The target is a STAS domain-containing protein from Planctomycetota, and the sequence shown may be just one domain of it: MNFSHEIFGDVAVVHAPDELTEAQVPALMDTCDRLGFAQVVLELDSTEVMDSAALTALLDLDDALAAKGGALKLATSNPINRQILRLTRIDQRILVFDSLVDAVKSFR

The starting design is a helical minibinder of 72 residues: SEEEEEIIAKFTPEQKEVLKILMDFFVRFWNRQRRKIKKLGSEEAEELEEKFTEYMVREFDRMWEEFVEEVR

Computed backbone of the complex, before any changes:
């Protein structure tokens, strides 16, 4: 698998690499698809680069998880990542948490 | 425009990179929604496309203003 991950009950935590761009989108989607969880937290604290294709893929992934009765949630305190998510208004469609623990707990 | 170019010229390389990401995202989102609207066909699609264009122009202007304010 291309993305590292952990399982916490019925929640899958997926760790994004330092570069999350169009080249990494297939691996992100394959990882989430193989895991088969409806409740996914994508951890972005190590991610320094995102492009428009990756941001669009987050919306697509959230849609796919919602179709299974779940959701995508994001965890990052990186101020650049937070700025991008805010200005794109992705944070109005996908919940963003400062900490991974809070994101996982939010599914309870 | 020349005013926008002068503002952008004062941005750091990091700020220019963030702006590029934001602009690329809005264009990608806009084009994907236009394709969905075209699939509806007929007169309904034309009216919806016009309203969506107005919406996207407003959202782009708001994003620009917010980004510029945060850079200051």
């Amino acid at each position: 698998m291309n993305f590292s991950h952990e399982i916490f009950g019925d929640v899958a935590v997926v760790h994004a690499p330092d570069e999350l761009t169009e080249a990494q989108v297939p691996a992100l989607m394959d990882t989430c698809d193989r895991l088969g969880f409806a409740q996914v937290v994508l951890e972005l604290d190590s991610t320094e680069v995102m492009d428009s294709a990756a941001l669009t893929a987050l919306l697509d992934l959230d849609d796919a998880l919602a179709a299974k009765g779940g959701a995508l949630k994001l965890a990052t305190s990186n101020p650049i990542n937070r700025q991008i998510l805010r200005l794109t208004r992705i944070d109005q469609r996908i919940l963003v948490f400062d900490s991974l623990v809070d994101a996982v707990k939010s599914f309870r | 425009s020349e005013e926008e170019e002068e503002i952008i010229a004062k941005f750091t390389p990091e700020q220019k990179e963030v702006l590029k990401i934001l602009m690329d995202f809005f264009v990608r989102f806009w084009n994907r929604q236009r394709r969905k609207i075209k699939k509806l066909g007929s007169e309904e699609a034309e009216e919806l496309e016009e309203k969506f264009t107005e919406y996207m122009v407003r959202e782009f202007d708001r994003m620009w203003e917010e980004f510029v304010e945060e850079v200051r």

All structures and binding changes described here come from a computational model, and none has been observed in an experiment.

The binder meets the target with its second and third helices. On helix 2, I21 and L22 rest against the target's I84, with L22 also reaching L87, while F25 sits among the target's L55, L59, T88 and I90. The binder's E14 touches the target's I80. Further along, the binder's R28 hydrogen bonds to the target's S52, and R32 forms a salt bridge with the target's D60.

On helix 3, the binder's F67 lies against the target's Q83 and L87. The binder's E59 and E66 pair with the target's R89, which also has the binder's positively charged R62 nearby. E70 hydrogen bonds to the target's Q83 and pairs with its R86.

Each design below makes one substitution in the current lead, meaning the best design so far, and is compared with it.

What does R28A do on helix 2?

Result: Predicted binding is about the same, and the starting design remains the current lead. Arginine hydrogen bonds to the target's S52 and lies along A53 and T56, whereas alanine makes no lasting contact. The salt bridge from the binder's E66 to the target's R89 also goes. These interactions look useful but seem to add little overall.

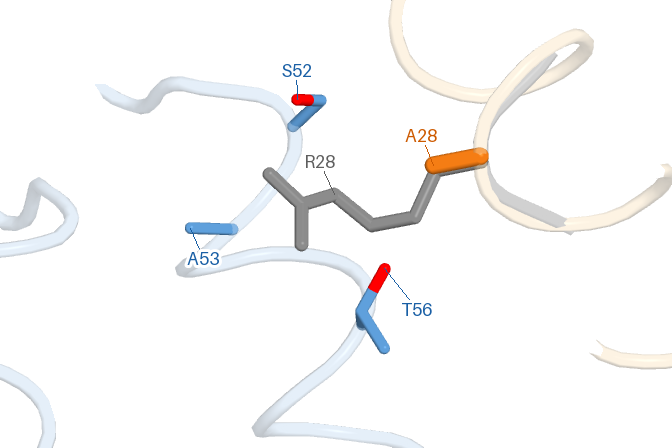
R28A beside the target's S52, A53 and T56, with the old side chain in gray, the new one in orange and target residues in blue. These views use one predicted model apiece and draw its polar contacts as dashes; the text counts only contacts that most of the models share.

How does I21F fare on the same helix?

Result: It is a far poorer predicted binder and is dropped. Isoleucine rests on the target's I84, but with phenylalanine the model cannot place the binder reliably. A rigid ring may be too bulky here, though there is no dependable structure to confirm that.

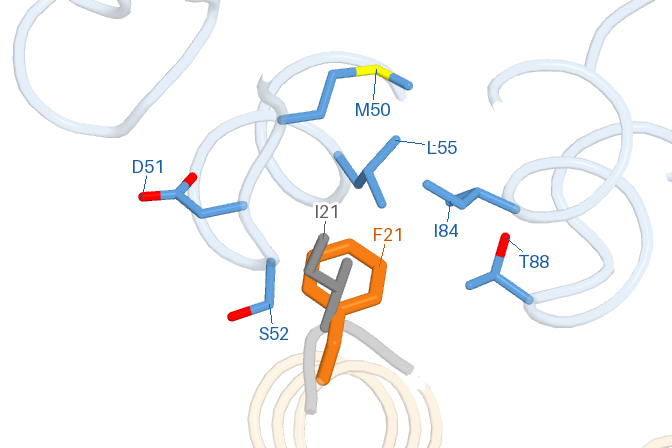
I21F with the target's M50, D51, S52, L55, I84 and T88.

What about V18W, one turn earlier?

Result: This design is predicted to bind much more weakly, so valine stays. Valine only grazes the target's I80, Q83 and I84, and tryptophan leaves the binding arrangement uncertain. Light contact need not mean there is room for a large side chain.

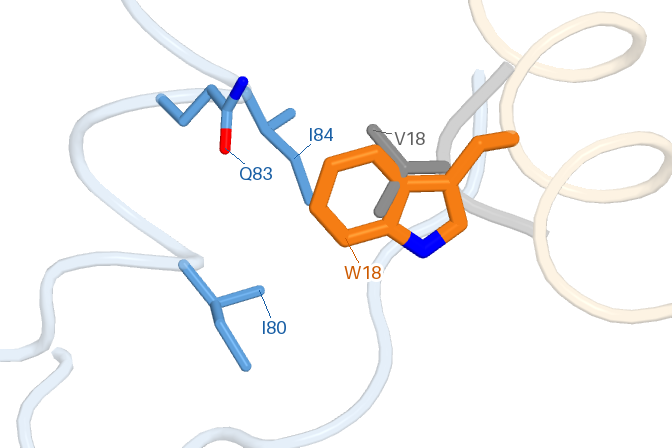
V18W near the target's I80, Q83 and I84.

What happens with E70L, near the end of helix 3?

Result: The score is essentially level, and the current lead is unchanged. Leucine leans on the target's Q83, giving up glutamate's hydrogen bond to it and the salt bridge with R86. Helix 2 gains contact with the target's L59 while losing its hold on I84. The gains and losses may roughly cancel.

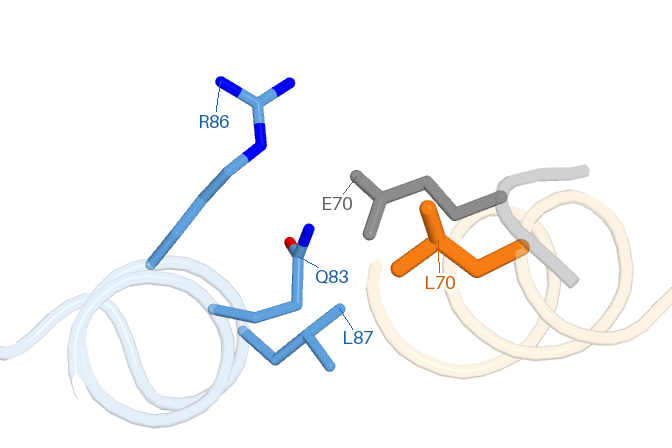
E70L alongside the target's Q83, R86 and L87.

How does the design respond to L22R on helix 2?

Result: It is far inferior by the score and is set aside. Leucine nestles against the target's I84 and L87, while the arginine version yields no trustworthy complex. The likely problem is burying a charge against nonpolar side chains, which cannot replace the water it loses.

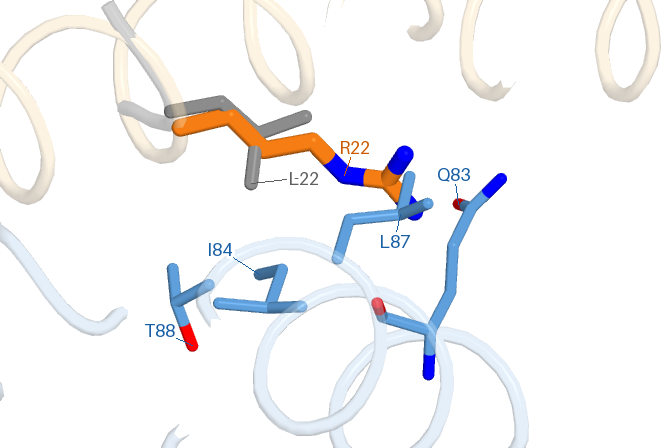
L22R, overlaid on the earlier design's pose, with the target's Q83, I84, L87 and T88.

What does M63A change on helix 3?

Result: Predicted binding hardly moves, and methionine is kept. It only brushes the target's L87, and alanine is similarly marginal, near L87 and R89. The binder's L22 shifts its contact from the target's I84 to T88. The long side chain appears dispensable in this design.

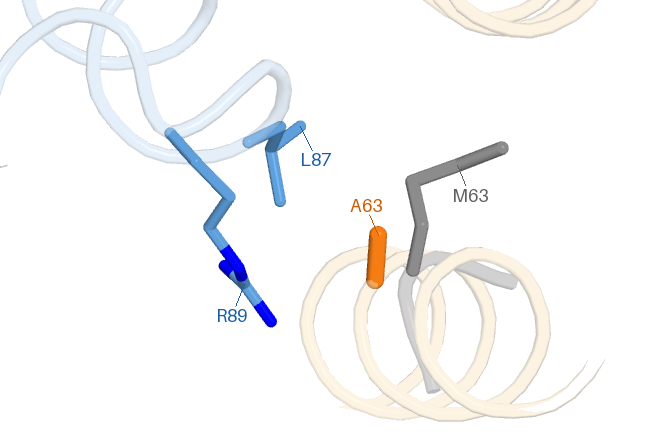
M63A near the target's L87 and R89.

And M63L, at the same position?

Result: This one is a poorer predicted binder, so methionine stays again. Leucine also just skims the target's L87, but the binder's I21 and L22 lose contact with I84, while F29 and R32 reach the target's L59. Branched leucine may fit less easily than flexible methionine or small alanine. The contacts do not settle it, since E70L shows a similar shift without a penalty.

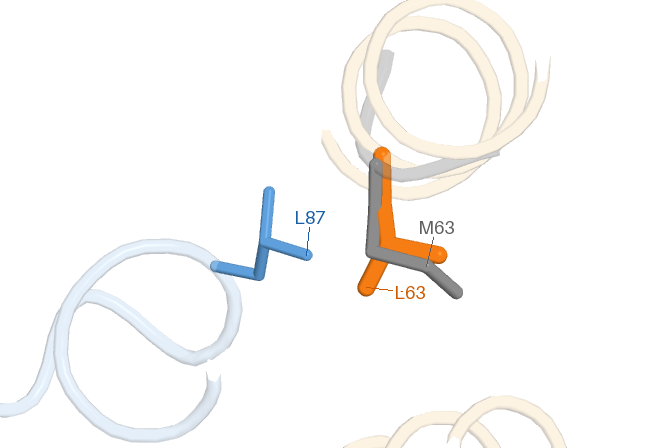
M63L next to the target's L87.

What comes of F26Y on helix 2?

Result: The design is predicted to bind more tightly and becomes the current lead. Phenylalanine makes only glancing contact with the target's L87 and T88. Tyrosine settles against T88 and hydrogen bonds to the backbone of L87. The binder's E59 and R62 also close in on the target's R89, although E66 loses its salt bridge there. The added hydroxyl probably helps by reaching a backbone partner while the ring is retained.

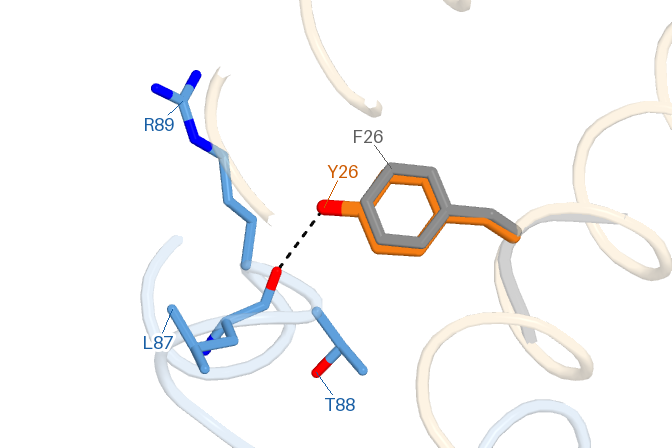
F26Y with the target's L87, T88 and R89.

How does F67W fare on helix 3?

Result: It is predicted to bind far more weakly and is not carried forward. Tryptophan contacts the target's Q83 and L87, just as phenylalanine does. Elsewhere, the binder's R28 and R32 come away from the target's T56, and R32 and K36 pair with the target's D63. The larger ring may force a less favorable seating that new salt bridges cannot make up for.

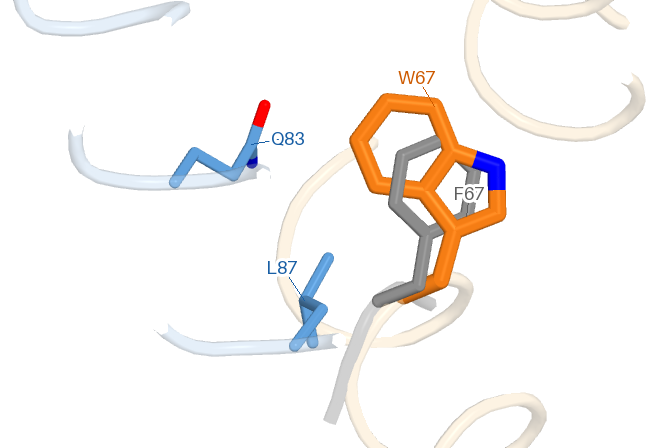
F67W against the target's Q83 and L87.

What is the effect of E70D?

Result: This is a better predicted binder, and it takes over as the current lead, carrying F26Y+E70D. Aspartate keeps the hydrogen bond to the target's Q83 and the salt bridge with R86, and the binder's E66 now pairs with R86 too. The binder's E59 eases away from the target's R89. Being one carbon shorter, aspartate may hold the same partners with less loss of flexibility.

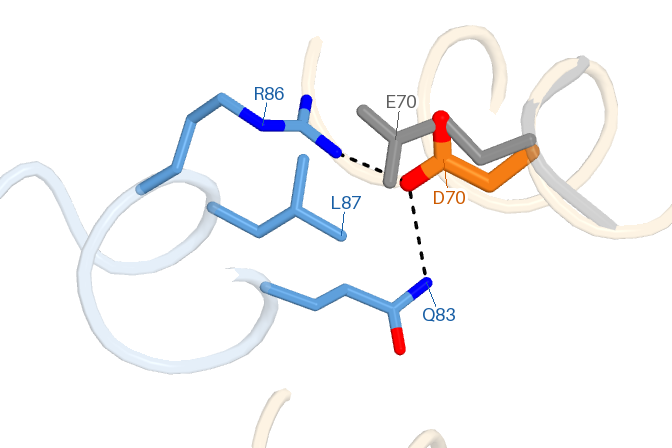
E70D beside the target's Q83, R86 and L87.

What about R62K, also on helix 3?

Result: It is superior by the score, making F26Y+R62K+E70D the current lead. In the preceding lead, arginine hydrogen bonds to the backbone of the target's L87 but presses against the like-charged R89. Lysine is still positive, yet hardly meets R89. The binder's M63 now rests on the target's L87, while Y26 loses its packing against T88. Easing the repulsion plausibly outweighs the lost hydrogen bond.

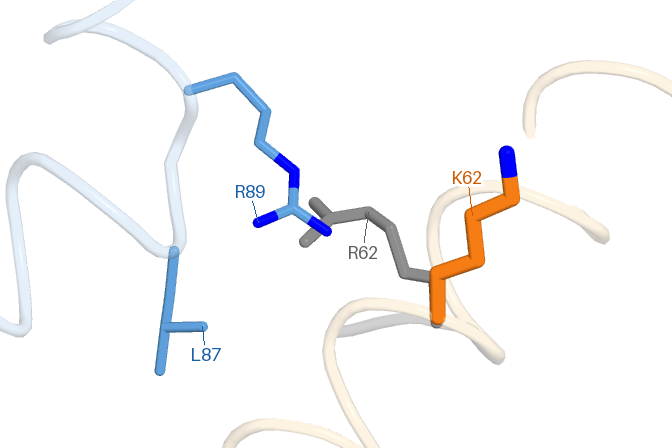
R62K near the target's L87 and R89.

How does V18Q do, back on helix 2?

Result: Binding is predicted to be weaker, and valine is retained. Glutamine adds a hydrogen bond to the target's Q83, where valine makes only slight contact. However, the binder's I21 leaves the target's I84, and R28 and R32 leave T56, even as new contacts form with the target's L59, D63 and R93. Together with V18W, this suggests that longer side chains here disturb how the helix sits.

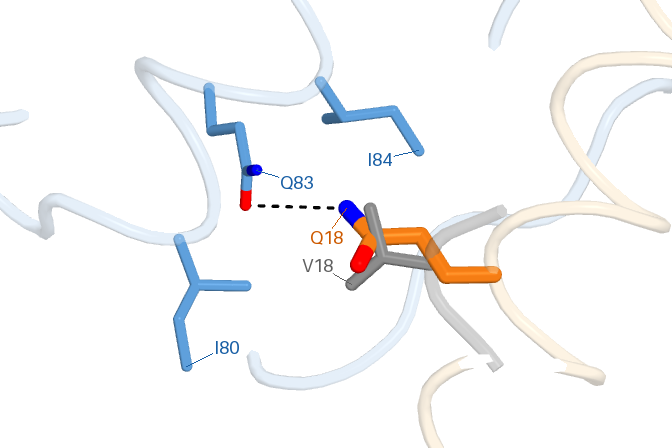
V18Q with the target's I80, Q83 and I84.

What does I21V do?

Result: The predicted binding is comparable, and the current lead keeps isoleucine. That residue now touches both D51 and I84 on the target, while valine reaches only D51. Taken with I21F, this suggests the position tolerates trimming much better than added bulk.

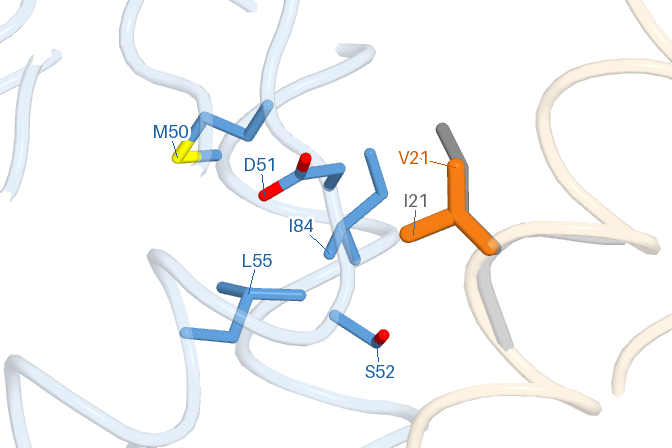
I21V among the target's M50, D51, S52, L55 and I84.

What happens with F67Y?

Result: It is a much poorer predicted binder and is discarded. Phenylalanine fits against the target's Q83 and L87, but with tyrosine the model finds no convincing placement. As with tryptophan, the site may have no room for anything larger. The same added hydroxyl that is favored at position 26 is disfavored here.

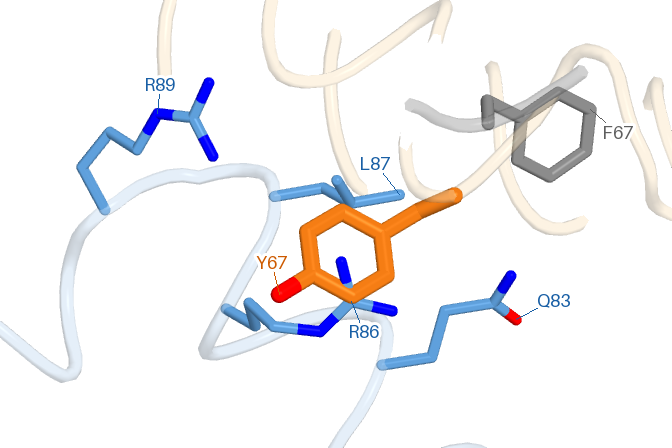
F67Y, superimposed on the earlier design's pose, with the target's Q83, R86, L87 and R89.

How about E6R, on helix 1?

Result: There is no appreciable change by the score, and glutamate stays. Neither side chain makes sustained contact with the target, which probably explains why reversing the charge matters so little.

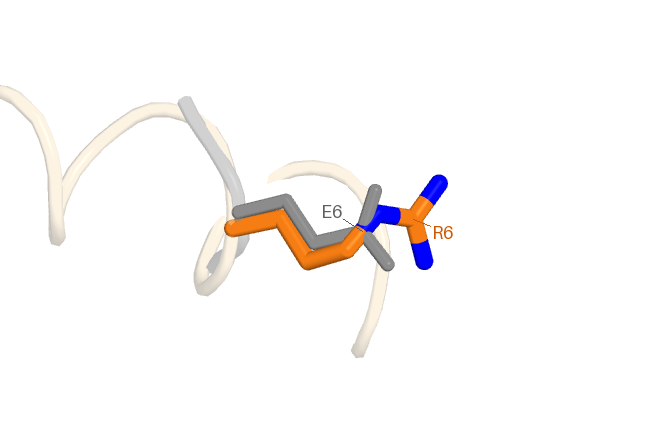
E6R, with no target residue close enough to be drawn.

What does D70I do on helix 3?

Result: The design is predicted to bind much more weakly, so aspartate remains. Isoleucine contacts the target's Q83 and L87 but cannot make the hydrogen bond to Q83 or the salt bridge with R86. The binder's F67 also loses the target's Q83, and I21 loses I84. Since leucine was tolerated in place of glutamate in the starting design, lost charge is unlikely to be the whole story. Aspartate sets a higher bar, and isoleucine's branching close to the backbone may unsettle the helix or its neighbor F67.

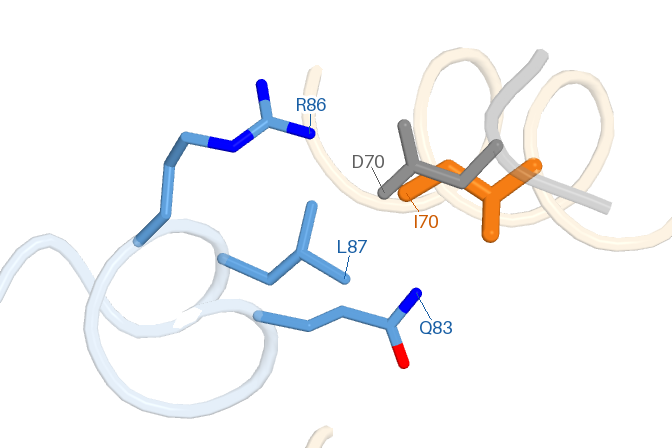
D70I alongside the target's Q83, R86 and L87.

What comes of Q33E on helix 2?

Result: It is about equal as a predicted binder and is not adopted. Glutamine has no regular partner on the target, and glutamate only just reaches R93. The binder's F29 picks up the target's L59, while R32 trades the target's T56 for a salt bridge with D63 and comes near the like-charged R93. These changes at the rim seem to balance out.

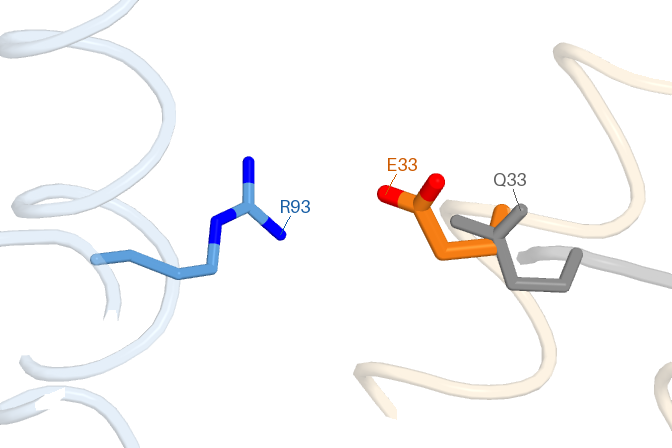
Q33E near the target's R93.

How does V57E fare on helix 3?

Result: Predicted binding holds steady, and the current lead stands. Neither valine nor glutamate engages the target in any lasting way, so the added charge appears to have nothing there to act on.

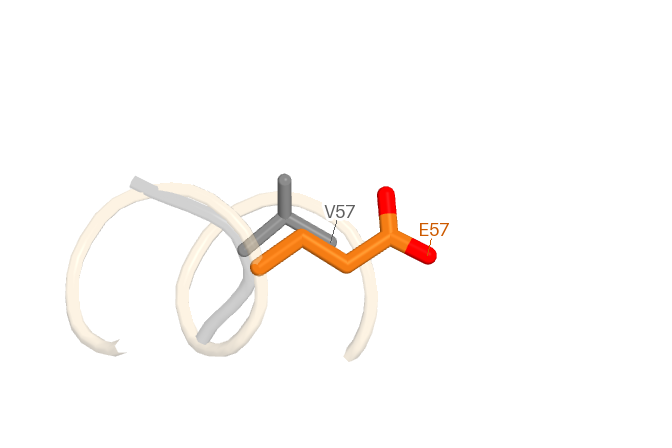
V57E, with no target residue within drawing range.

The best design overall is F26Y+R62K+E70D. It is predicted to bind far more tightly than the starting design, and the model is confident in its interface.

Its sequence is: SEEEEEIIAKFTPEQKEVLKILMDFYVRFWNRQRRKIKKLGSEEAEELEEKFTEYMVREFDKMWEEFVEDVR

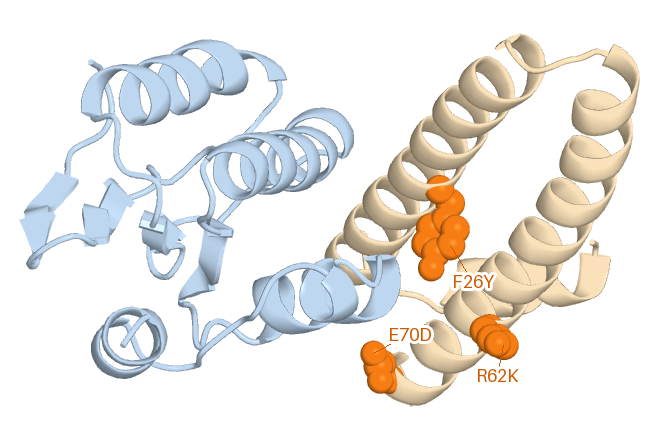
The whole final complex, with the target in pale blue, the binder in pale orange and the side chains changed by F26Y+R62K+E70D as orange spheres.

So what does this target want? The predictions favor a closely fitted nonpolar center over the target's I84 and L87. On the binder, that means leucine at 22, phenylalanine at 67, isoleucine or valine at 21, and a small valine at 18. The binder's F25 covers the target's L55, L59, T88 and I90, although no substitution tests its importance. Methionine at 63 rests on the target's L87, and alanine was tolerated there in the starting design.

Around that center, the predictions favor well-placed polar groups. Tyrosine at binder position 26 reaches the backbone of the target's L87. Aspartate at 70 engages the target's Q83 and R86, with the binder's E66 bridging to R86 and R89. At 62, lysine is preferred to arginine, apparently because it keeps clearer of the target's R89. The binder's R28 and R32 cover the edge around the target's S52, T56 and D60, though R28 seems optional, and the substitutions at binder positions 6, 33 and 57 make little difference.

The predictions argue against larger side chains at binder positions 18, 21 and 67, arginine at 22, leucine at 63 and isoleucine at 70. An extra hydrogen bond or salt bridge is favored only when the rest of the interface still fits well.